# Fitting a minibinder to the loops of 5-oxoprolinase subunit A

How do you grip a surface built mostly from loops, where aromatic rings sit among both acidic and basic side chains? Covering a ring can pay well, but covering a charge costs it its water, and something must compensate. That is the problem posed by this site on 5-oxoprolinase subunit A from Pseudomonadota.

Our target, which may be one domain of the protein: MYDVDLNSDLGESFGPYKIGADEAMLDLITSANVACGFHGGDASVMHQTAASALKRGIDVGAHPGFNDLWGFGRRKITGDSPQAIGDMIAYQIAAMQGMARAAGHRVSHVKLHGALATQAFEDRALSEALTWAMRALDPDLVLVCTPHNETERAARRAGIRVACEVFADRLYGDNGLTLPRSEPGAVIHDPVAAAAQALRMVREQAIRTVGGKVVAMPVHTICVHGDNPQGVAIAQAVRDALLAEGVRLRPISQLDFQ

Our starting minibinder, of 90 residues: SEEEARAARQARIDELLPILEKHARELQKQAAENGGKVDKKLAKKYEKVLDEYAALVEEASADPMVDLEDLKFMKYVVAFHKHFLQQLQQ

The predicted pose of the binder on its target:
């Protein structure tokens, strides 16, 4: 019996502009990572997303990123102290906590967005700024993170539970990381193939690399995307395959991190 | 071929992005210096580049072979620049 979360990055719309298929994805996932107004989203979108998630029994988490609405938080930003980054993260977590509470919901987790995430993966001081921010606001927050980096290690040192994240629609290299998106064949476009990979990863508690290695790891959550109908089809296929094989889909707050 | 058409579309998208950013930054500077007023010719040029970019992103959105993370970014760029242009018109 396996308990697994399905997560998606949501709440990235702002003003009158719609990004993604949030309502369709809310019908498929168990946890939403909600943009906190720095890289996307705004206060009303945060509130409305939390309300929609609550109606569906879906967890919400803060999805903090660099203050870079222009670049969707994907541009590398340097020069800020770890403390300033920690404050930036804490601000966004608190904003999401406020909007979730206004909707009658609660924030269960944090998943970093974009360049902030990738920079933290290789930077102990930035990762410790993240863990400080999480503990300062709520020591029970779960970190959603890929394993085997400075961020995972900092979270474990700080006593923060980590929901290990995998991707159904990406191939993995022998280093245990997804292949760069630019590499030919790195992305799985077929919903059936992505669903088969997701189920295999859950059942084996491992990923299989393109080099034929099996890398053992807990599989707590699977990230899915809804940016076009193909992405929604992949998310649907992953959900259906897991349920058909007796996997229980559970939000982050209901997972066992033993 | 479809692969060649996809590559050509992406190359044009990549070419237009820095042009969008350059125009937007100049318009932002003008607005800051002149109480919200900007050169109308530059604003029209910016809108024209944005319209082309948005049309290419719409094409990409219909293509199941386009990477979903790349598509998310491109859609975000369209939304951001449309919002920015709307703000300049007030």
């Amino acid at each position: 019996m396996y308990d697994v979360d399905l997560n998606s990055d949501l709440g990235e719309s702002f003003g009158p502009y719609k990004i993604g298929a949030d309502e369709a994805m809310l019908d498929l996932i168990t946890s939403a990572n909600v943009a906190c107004g720095f890289h996307g989203g705004d206060a009303s979108v945060m509130h409305q997303t939390a309300a929609s998630a609550l109606k569906r029994g879906i967890d919400v988490g803060a999805h903090p990123g660099f203050n870079d609405l222009w670049g969707f938080g994907r541009r590398k930003i340097t020069g800020d102290s770890p403390q300033a980054i920690g404050d930036m993260i804490a601000y966004q977590i608190a904003a999401m906590q406020g909007m979730a509470r206004a909707a009658g919901h609660r924030v269960s987790h944090v998943k970093l967005h974009g360049a902030l995430a990738t920079q933290a993966f290789e930077d102990r001081a930035l990762s410790e700024a993240l863990t400080w921010a999480m503990r300062a606001l709520d020591p029970d927050l779960v970190l959603v993170c890929t394993p085997h980096n400075e961020t995972e290690r900092a979270a474990r040192r700080a006593g923060i539970r980590v929901a290990c994240e995998v991707f159904a629609d990406r191939l993995y290299g022998d280093n245990g990381l997804t292949l760069p998106r630019s590499e030919p064949g790195a992305v799985i476009h077929d919903p059936v193939a992505a669903a088969a990979q997701a189920l295999r990863m859950v059942r084996e508690q491992a990923i299989r690399t393109v080099g034929g290695k099996v890398v053992a790891m807990p599989v707590h959550t699977i990230c899915v995307h809804g940016d076009n109908p193909q992405g929604v089809a992949i998310a649907q296929a992953v959900r259906d395959a897991l349920l058909a094989e007796g996997v229980r889909l559970r939000p982050i707050s209901q997972l066992d991190f033993q | 071929s479809e692969e060649e058409a996809r590559a050509a579309r992406q190359a044009r998208i990549d070419e237009l992005l820095p042009i969008l950013e350059k125009h937007a930054r100049e318009l932002q500077k003008q607005a800051a210096e002149n109480g919200g007023k900007v050169d109308k010719k530059l604003a029209k040029k910016y809108e024209k580049v944005l319209d082309e970019y948005a049309a290419l992103v719409e094409e990409a959105s219909a293509d199941p072979m386009v990477d979903l993370e790349d598509l998310k970014f491109m859609k975000y760029v369209v939304a951001f620049h449309k919002h920015f242009l709307q703000q300049l018109q007030q």

Every structure and binding outcome here is a computed prediction, and none comes from an assay. Each trial places mutations in the best binder so far, the parent sequence, and is compared with it.

## Helix 3 and the target's aromatic loops

We begin with K82R and F84I, both in binder helix 3. The starting design has no reliably predicted position on the target, so we cannot say what the old residues touch. The pair is strongly favored by the calculation and is carried forward. A defined complex appears, with binder Arg82 against target Tyr17 and binder Ile84 against target Trp70. Arginine's flat end and isoleucine's branched hydrocarbon both plausibly suit aromatic faces, though we cannot divide the credit.

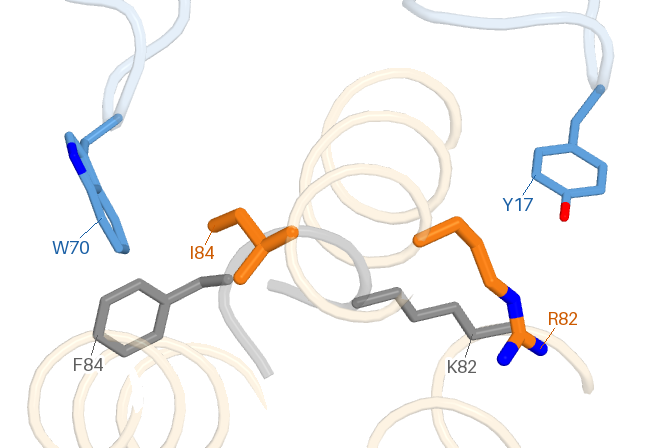
K82R and F84I beside target Tyr17 and Trp70, with old side chains gray, new ones orange and target residues blue. Only one of the repeated predictions is pictured each time, with dashes for its possible hydrogen bonds; the text counts only contacts that most of the models share.

## The charged patch and its neighbors

Next come R25K, M65E and E69D. Binder Arg25, in helix 1, rests on target Trp70, and Met65, in a binder loop, on target His189. Glu69, in binder helix 3, forms a salt bridge with target Arg74, touches Arg181 and hydrogen-bonds to His225. The calculation strongly disfavors this set. Binder Lys25 still meets Trp70, Glu65 makes a backbone hydrogen bond to His189, and Asp69 pairs with both arginines but lets go of His225. Contacts with target Asp227, Asn228 and Gln230 are lost elsewhere, which may outweigh the added salt bridges.

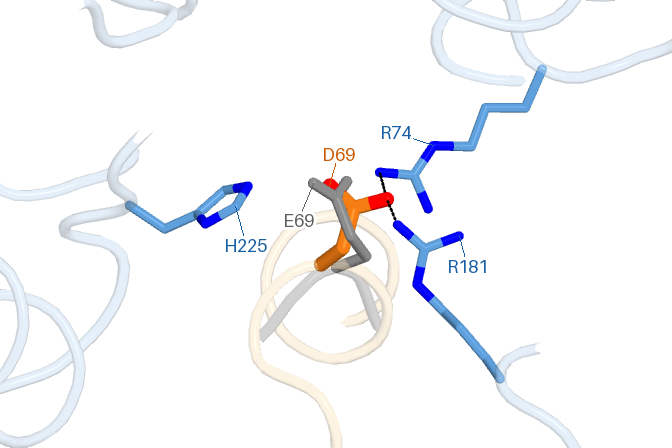
E69D with target Arg74, Arg181 and His225.

Now take D67E, K75S and Y76R. The binder's loop residue Asp67 pairs with target Arg181. In helix 3, binder Lys75 hydrogen-bonds to the backbone of target Asp227, while binder Tyr76 nestles among target Phe14, His39, Gly40, Leu69 and Phe72, bonding to backbone there. The combination is heavily disfavored, and no dependable complex is predicted. Putting a charge in the tyrosine's niche is a likely cause, but the other mutations may contribute.

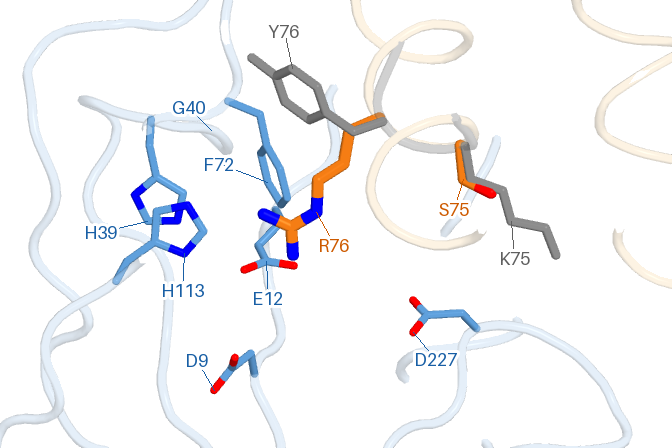
Y76R and K75S overlaid on the parent's pose, near target Asp9, Glu12, His39, Phe72 and Asp227.

Consider R25K, E58H and E69F. Binder Arg25 lies on target Trp70, Glu58 in binder helix 2 has no lasting target contact, and binder Glu69 engages target Arg74, Arg181 and His225. This set is favored, and all three mutations join the parent sequence. Lys25 keeps the tryptophan contact, and His58 finds no steady partner. Phe69 gives up the salt bridge and the histidine bond, but lies against both arginines and keeps a backbone hydrogen bond to Arg74. A ring may suit these arginines because it is cheaper to take out of water than a carboxylate, although this trial does not isolate it.

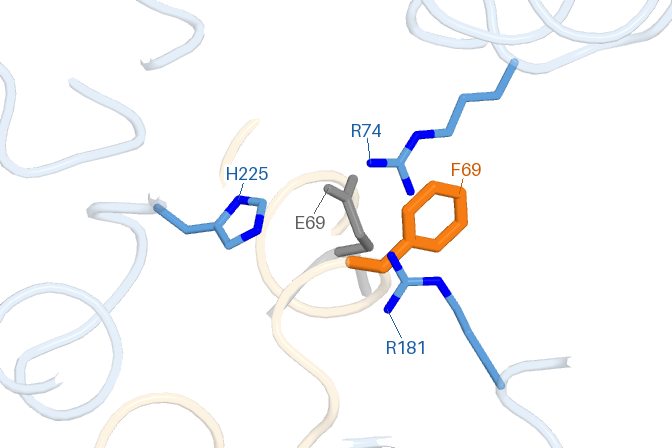
E69F with target Arg74, Arg181 and His225.

## Around target Tyr17 and Phe14

Q86V changes a glutamine in binder helix 3 that only grazes target Tyr17. The calculation disfavors it. Valine makes the same marginal contact, while binder Ala79 gains Tyr17 and binder Tyr76 loses target Gly40. These small shifts do not clearly explain the result.

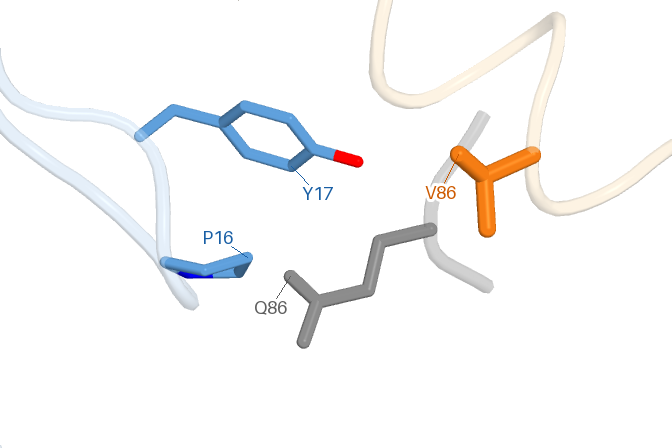
Q86V beside target Pro16 and Tyr17.

What about Q86W, at the same glutamine on the fringe of target Tyr17? It is strongly disfavored, and the binder's placement becomes uncertain. Perhaps the bulky ring cannot be accommodated; taken with valine, it suggests that this edge prefers a flexible, polar side chain.

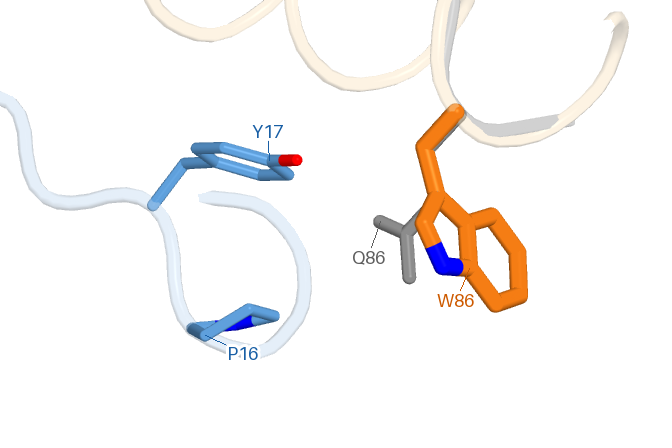
Q86W overlaid on the parent's pose, beside target Pro16 and Tyr17.

We turn to V66N with F80Y. Val66, in the binder loop, brushes target His189, and Phe80, in binder helix 3, sits against target Phe14, Leu69 and Trp70. The calculation disfavors the pair by a wide margin and yields no trustworthy arrangement. A hydroxyl could be costly in that nonpolar cluster, but the loop mutation might also be responsible.

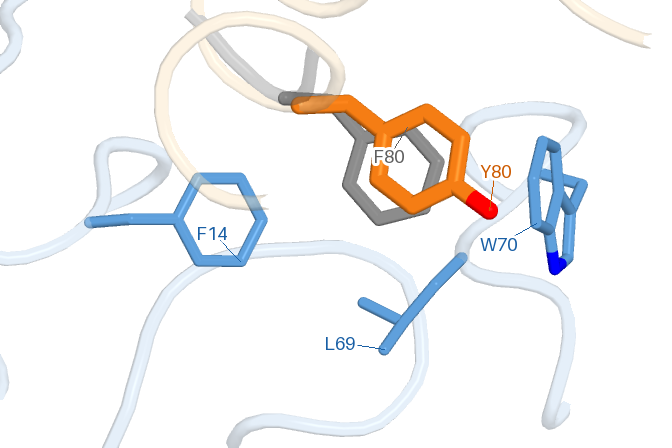
F80Y overlaid on the parent's pose, among target Phe14, Leu69 and Trp70.

## The start of helix 3 and the target's arginines

D70Q neutralizes a residue of binder helix 3 that scarcely reaches target Arg74. This mutation is disfavored. Glutamine touches the arginine just as lightly, so the contacts offer no explanation, though longer-range attraction to the aspartate may matter.

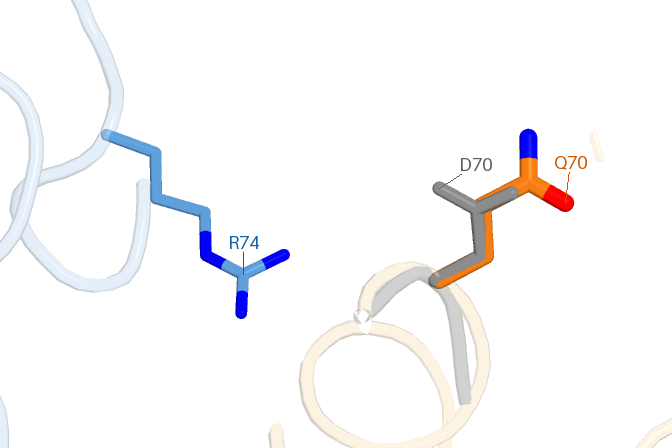
D70Q beside target Arg74.

Now we combine S61N, L68T and F69D. Ser61, in binder helix 2, makes a backbone hydrogen bond to target Asn228. In helix 3, binder Leu68 leans on target His225 and Asn228, and binder Phe69 on the two arginines. The calculation strongly disfavors the trio. Asp69 gains a salt bridge to target Arg181 but no longer packs against Arg74, while Asn61 and Thr68 make only glancing contacts. Apparently the new charge pair cannot repay the lost packing and hydrogen bond.

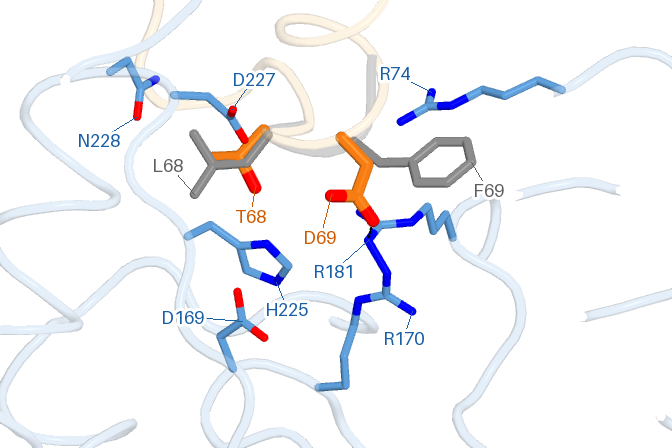
F69D and L68T with target residues including Arg74, Arg181, His225 and Asn228.

D67Y, L68S and F69W alter consecutive binder residues: the aspartate paired with target Arg181, the leucine on target His225 and Asn228, and the phenylalanine on the arginines. The calculation is essentially indifferent, so the parent sequence stays. Yet the interface is much rearranged. Binder Tyr67 hydrogen-bonds to target Asp169 and His225, binder Ser68 bonds to target Asp227, and binder Trp69 covers both arginines and His225. Losses elsewhere, including binder Ser61's hydrogen bond and binder Phe80's contact with target Phe14, may cancel these gains.

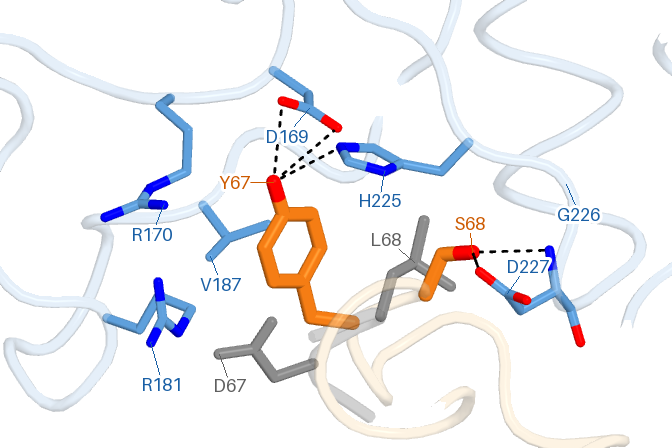
D67Y and L68S with target residues including Asp169, Arg181, His225 and Asp227.

Next, F69A and R82I replace the binder's ring on the target arginines and its arginine on target Tyr17. Together they are strongly disfavored. Ile82 still meets Tyr17, but Ala69 retains only the backbone bond to target Arg74, and binder Lys72 loses its salt bridge to target Asp227. The missing ring is a reasonable suspect, though it is not tested alone.

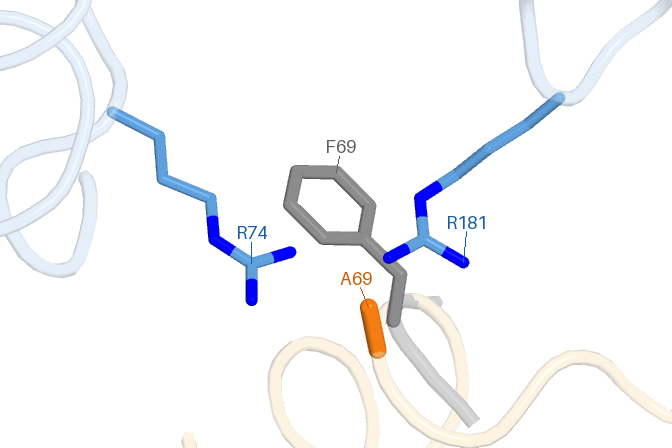
F69A with target Arg74 and Arg181.

Take F69E, F80L and H83K, all in helix 3. Binder Phe69 covers the arginines, binder Phe80 touches target Phe14, Leu69 and Trp70, and binder His83 also touches Phe14. The calculation heavily disfavors this variant. Glu69 recovers its earlier polar contacts, Leu80 no longer reaches target Leu69, and Lys83 adds target Tyr17. Binder Lys72 trades its salt bridge with target Asp227 for one with Asp9. Reduced aromatic packing may be the cost, but we cannot assign it to one position.

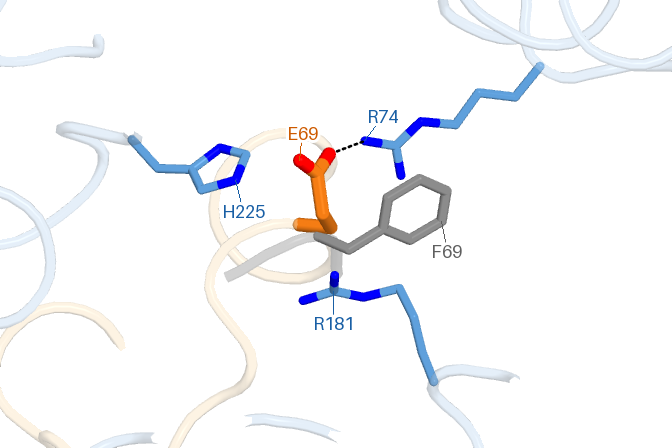
F69E with target Arg74, Arg181 and His225.

L68F and R82N change the binder leucine on target His225 and Asn228, and the binder arginine on target Tyr17. This pair is disfavored by a large margin. Phe68 keeps His225 but exchanges Asn228 for target Arg181, and binder Ser61 loses its bond to Asn228. Asn82 stays on Tyr17 and adds a backbone hydrogen bond. A looser hold on Asn228, the loss of the arginine, or both could account for the result.

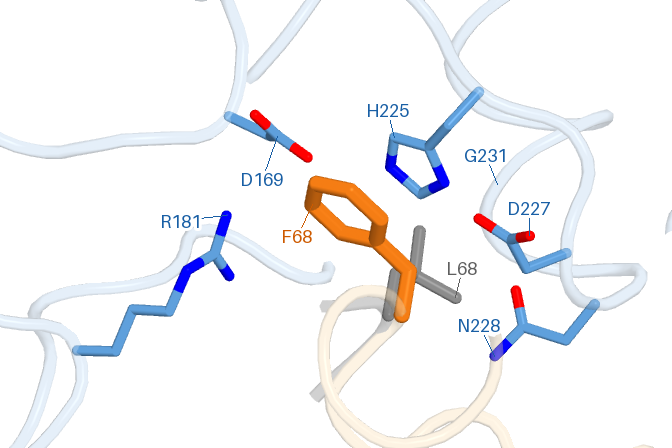
L68F with target residues including Arg181, His225 and Asn228.

## Helix 1 and target Trp70

A24G removes a methyl group in binder helix 1 that rests against target Trp70. The calculation favors it, and Gly24 enters the parent sequence. Glycine hardly touches the ring, and binder Lys25 now lies near the like charge of target Arg75. Neither looks helpful, and glycine usually destabilizes helices. Perhaps the extra room lets the tryptophan settle better, but the contacts do not establish that.

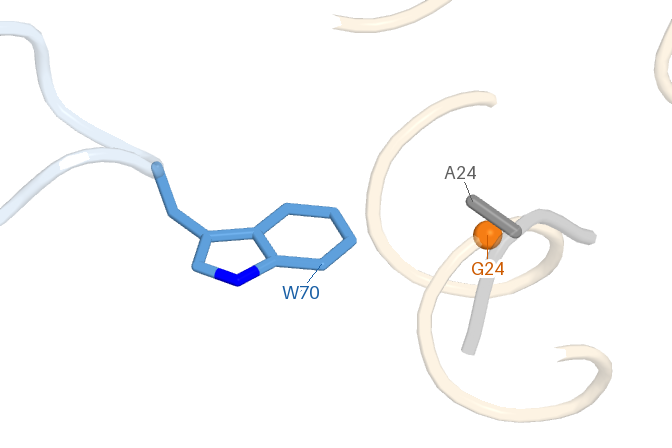
A24G beside target Trp70.

One helical turn along, Q28V replaces a binder glutamine that just skims target Trp70. It is neither favored nor disfavored to any real extent, and we keep the glutamine. Valine does sit against the ring, but binder Leu68 loses target Asn228, possibly offsetting the gain.

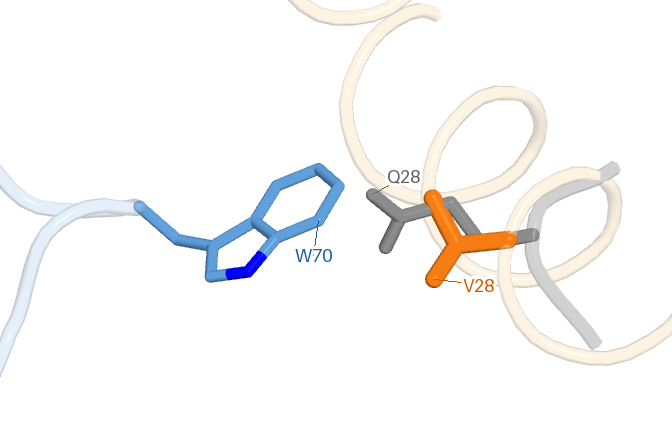
Q28V beside target Trp70.

## The middle of helix 3 and the target's acidic residues

Here we have V66N, K72Y and F80I. Binder Val66 lightly touches target His189, and binder Phe80 occupies the nonpolar cluster. Binder Lys72 forms salt bridges with target Glu12 and Asp227, bonds to the backbone of target Asp9 and lies along target Phe72. The calculation strongly disfavors the set, leaving no credible binding geometry to inspect. Tyrosine cannot reproduce the lysine's charge pairs, which may matter, but V66N and other replacements of Phe80 have also appeared in disfavored combinations.

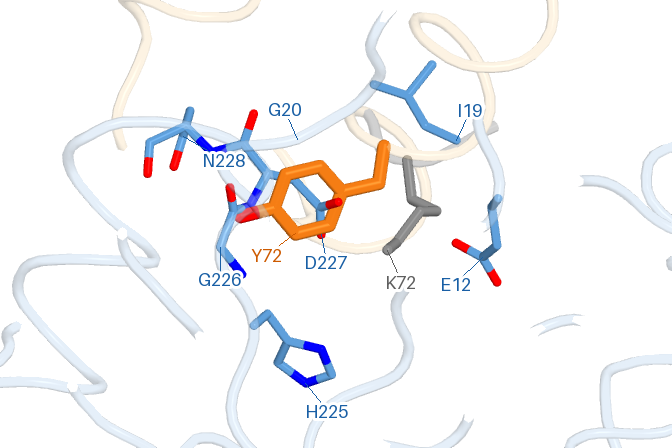
K72Y overlaid on the parent's pose, near target Glu12, Ile19, His225 and Asp227.

## The whole interface

The best design carries A24G, R25K, E58H, E69F, K82R and F84I. It is strongly favored over the start, and its interface is predicted with confidence.

Its sequence: SEEEARAARQARIDELLPILEKHGKELQKQAAENGGKVDKKLAKKYEKVLDEYAALVHEASADPMVDLFDLKFMKYVVAFHRHILQQLQQ

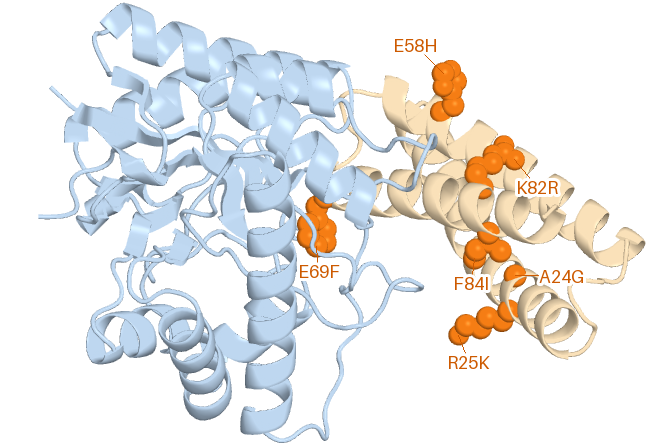
The final complex, with the target pale blue, the binder pale orange and side chains that differ from the start as orange spheres.

So what does this target want? The predictions favor an interface carried by binder helix 3. They point to an aromatic ring at position 69 against target Arg74 and Arg181, a lysine at 72 between target Glu12 and Asp227, a tyrosine at 76 that both packs and bonds to target backbone, and a phenylalanine at 80 on target Phe14, Leu69 and Trp70. They also favor binder Arg82 on target Tyr17 together with binder Ile84 on target Trp70, and keeping binder Ser61 and Leu68 beside target Asn228. All these preferences are inferred from combined mutations.

Among single mutations, the predictions favor glycine over alanine at binder position 24, aspartate over glutamine at 70, and glutamine over valine or tryptophan at 86. More broadly, they argue against stripping rings from helix 3, and against trading packing for extra salt bridges, even where the target's arginines seem to invite an acid.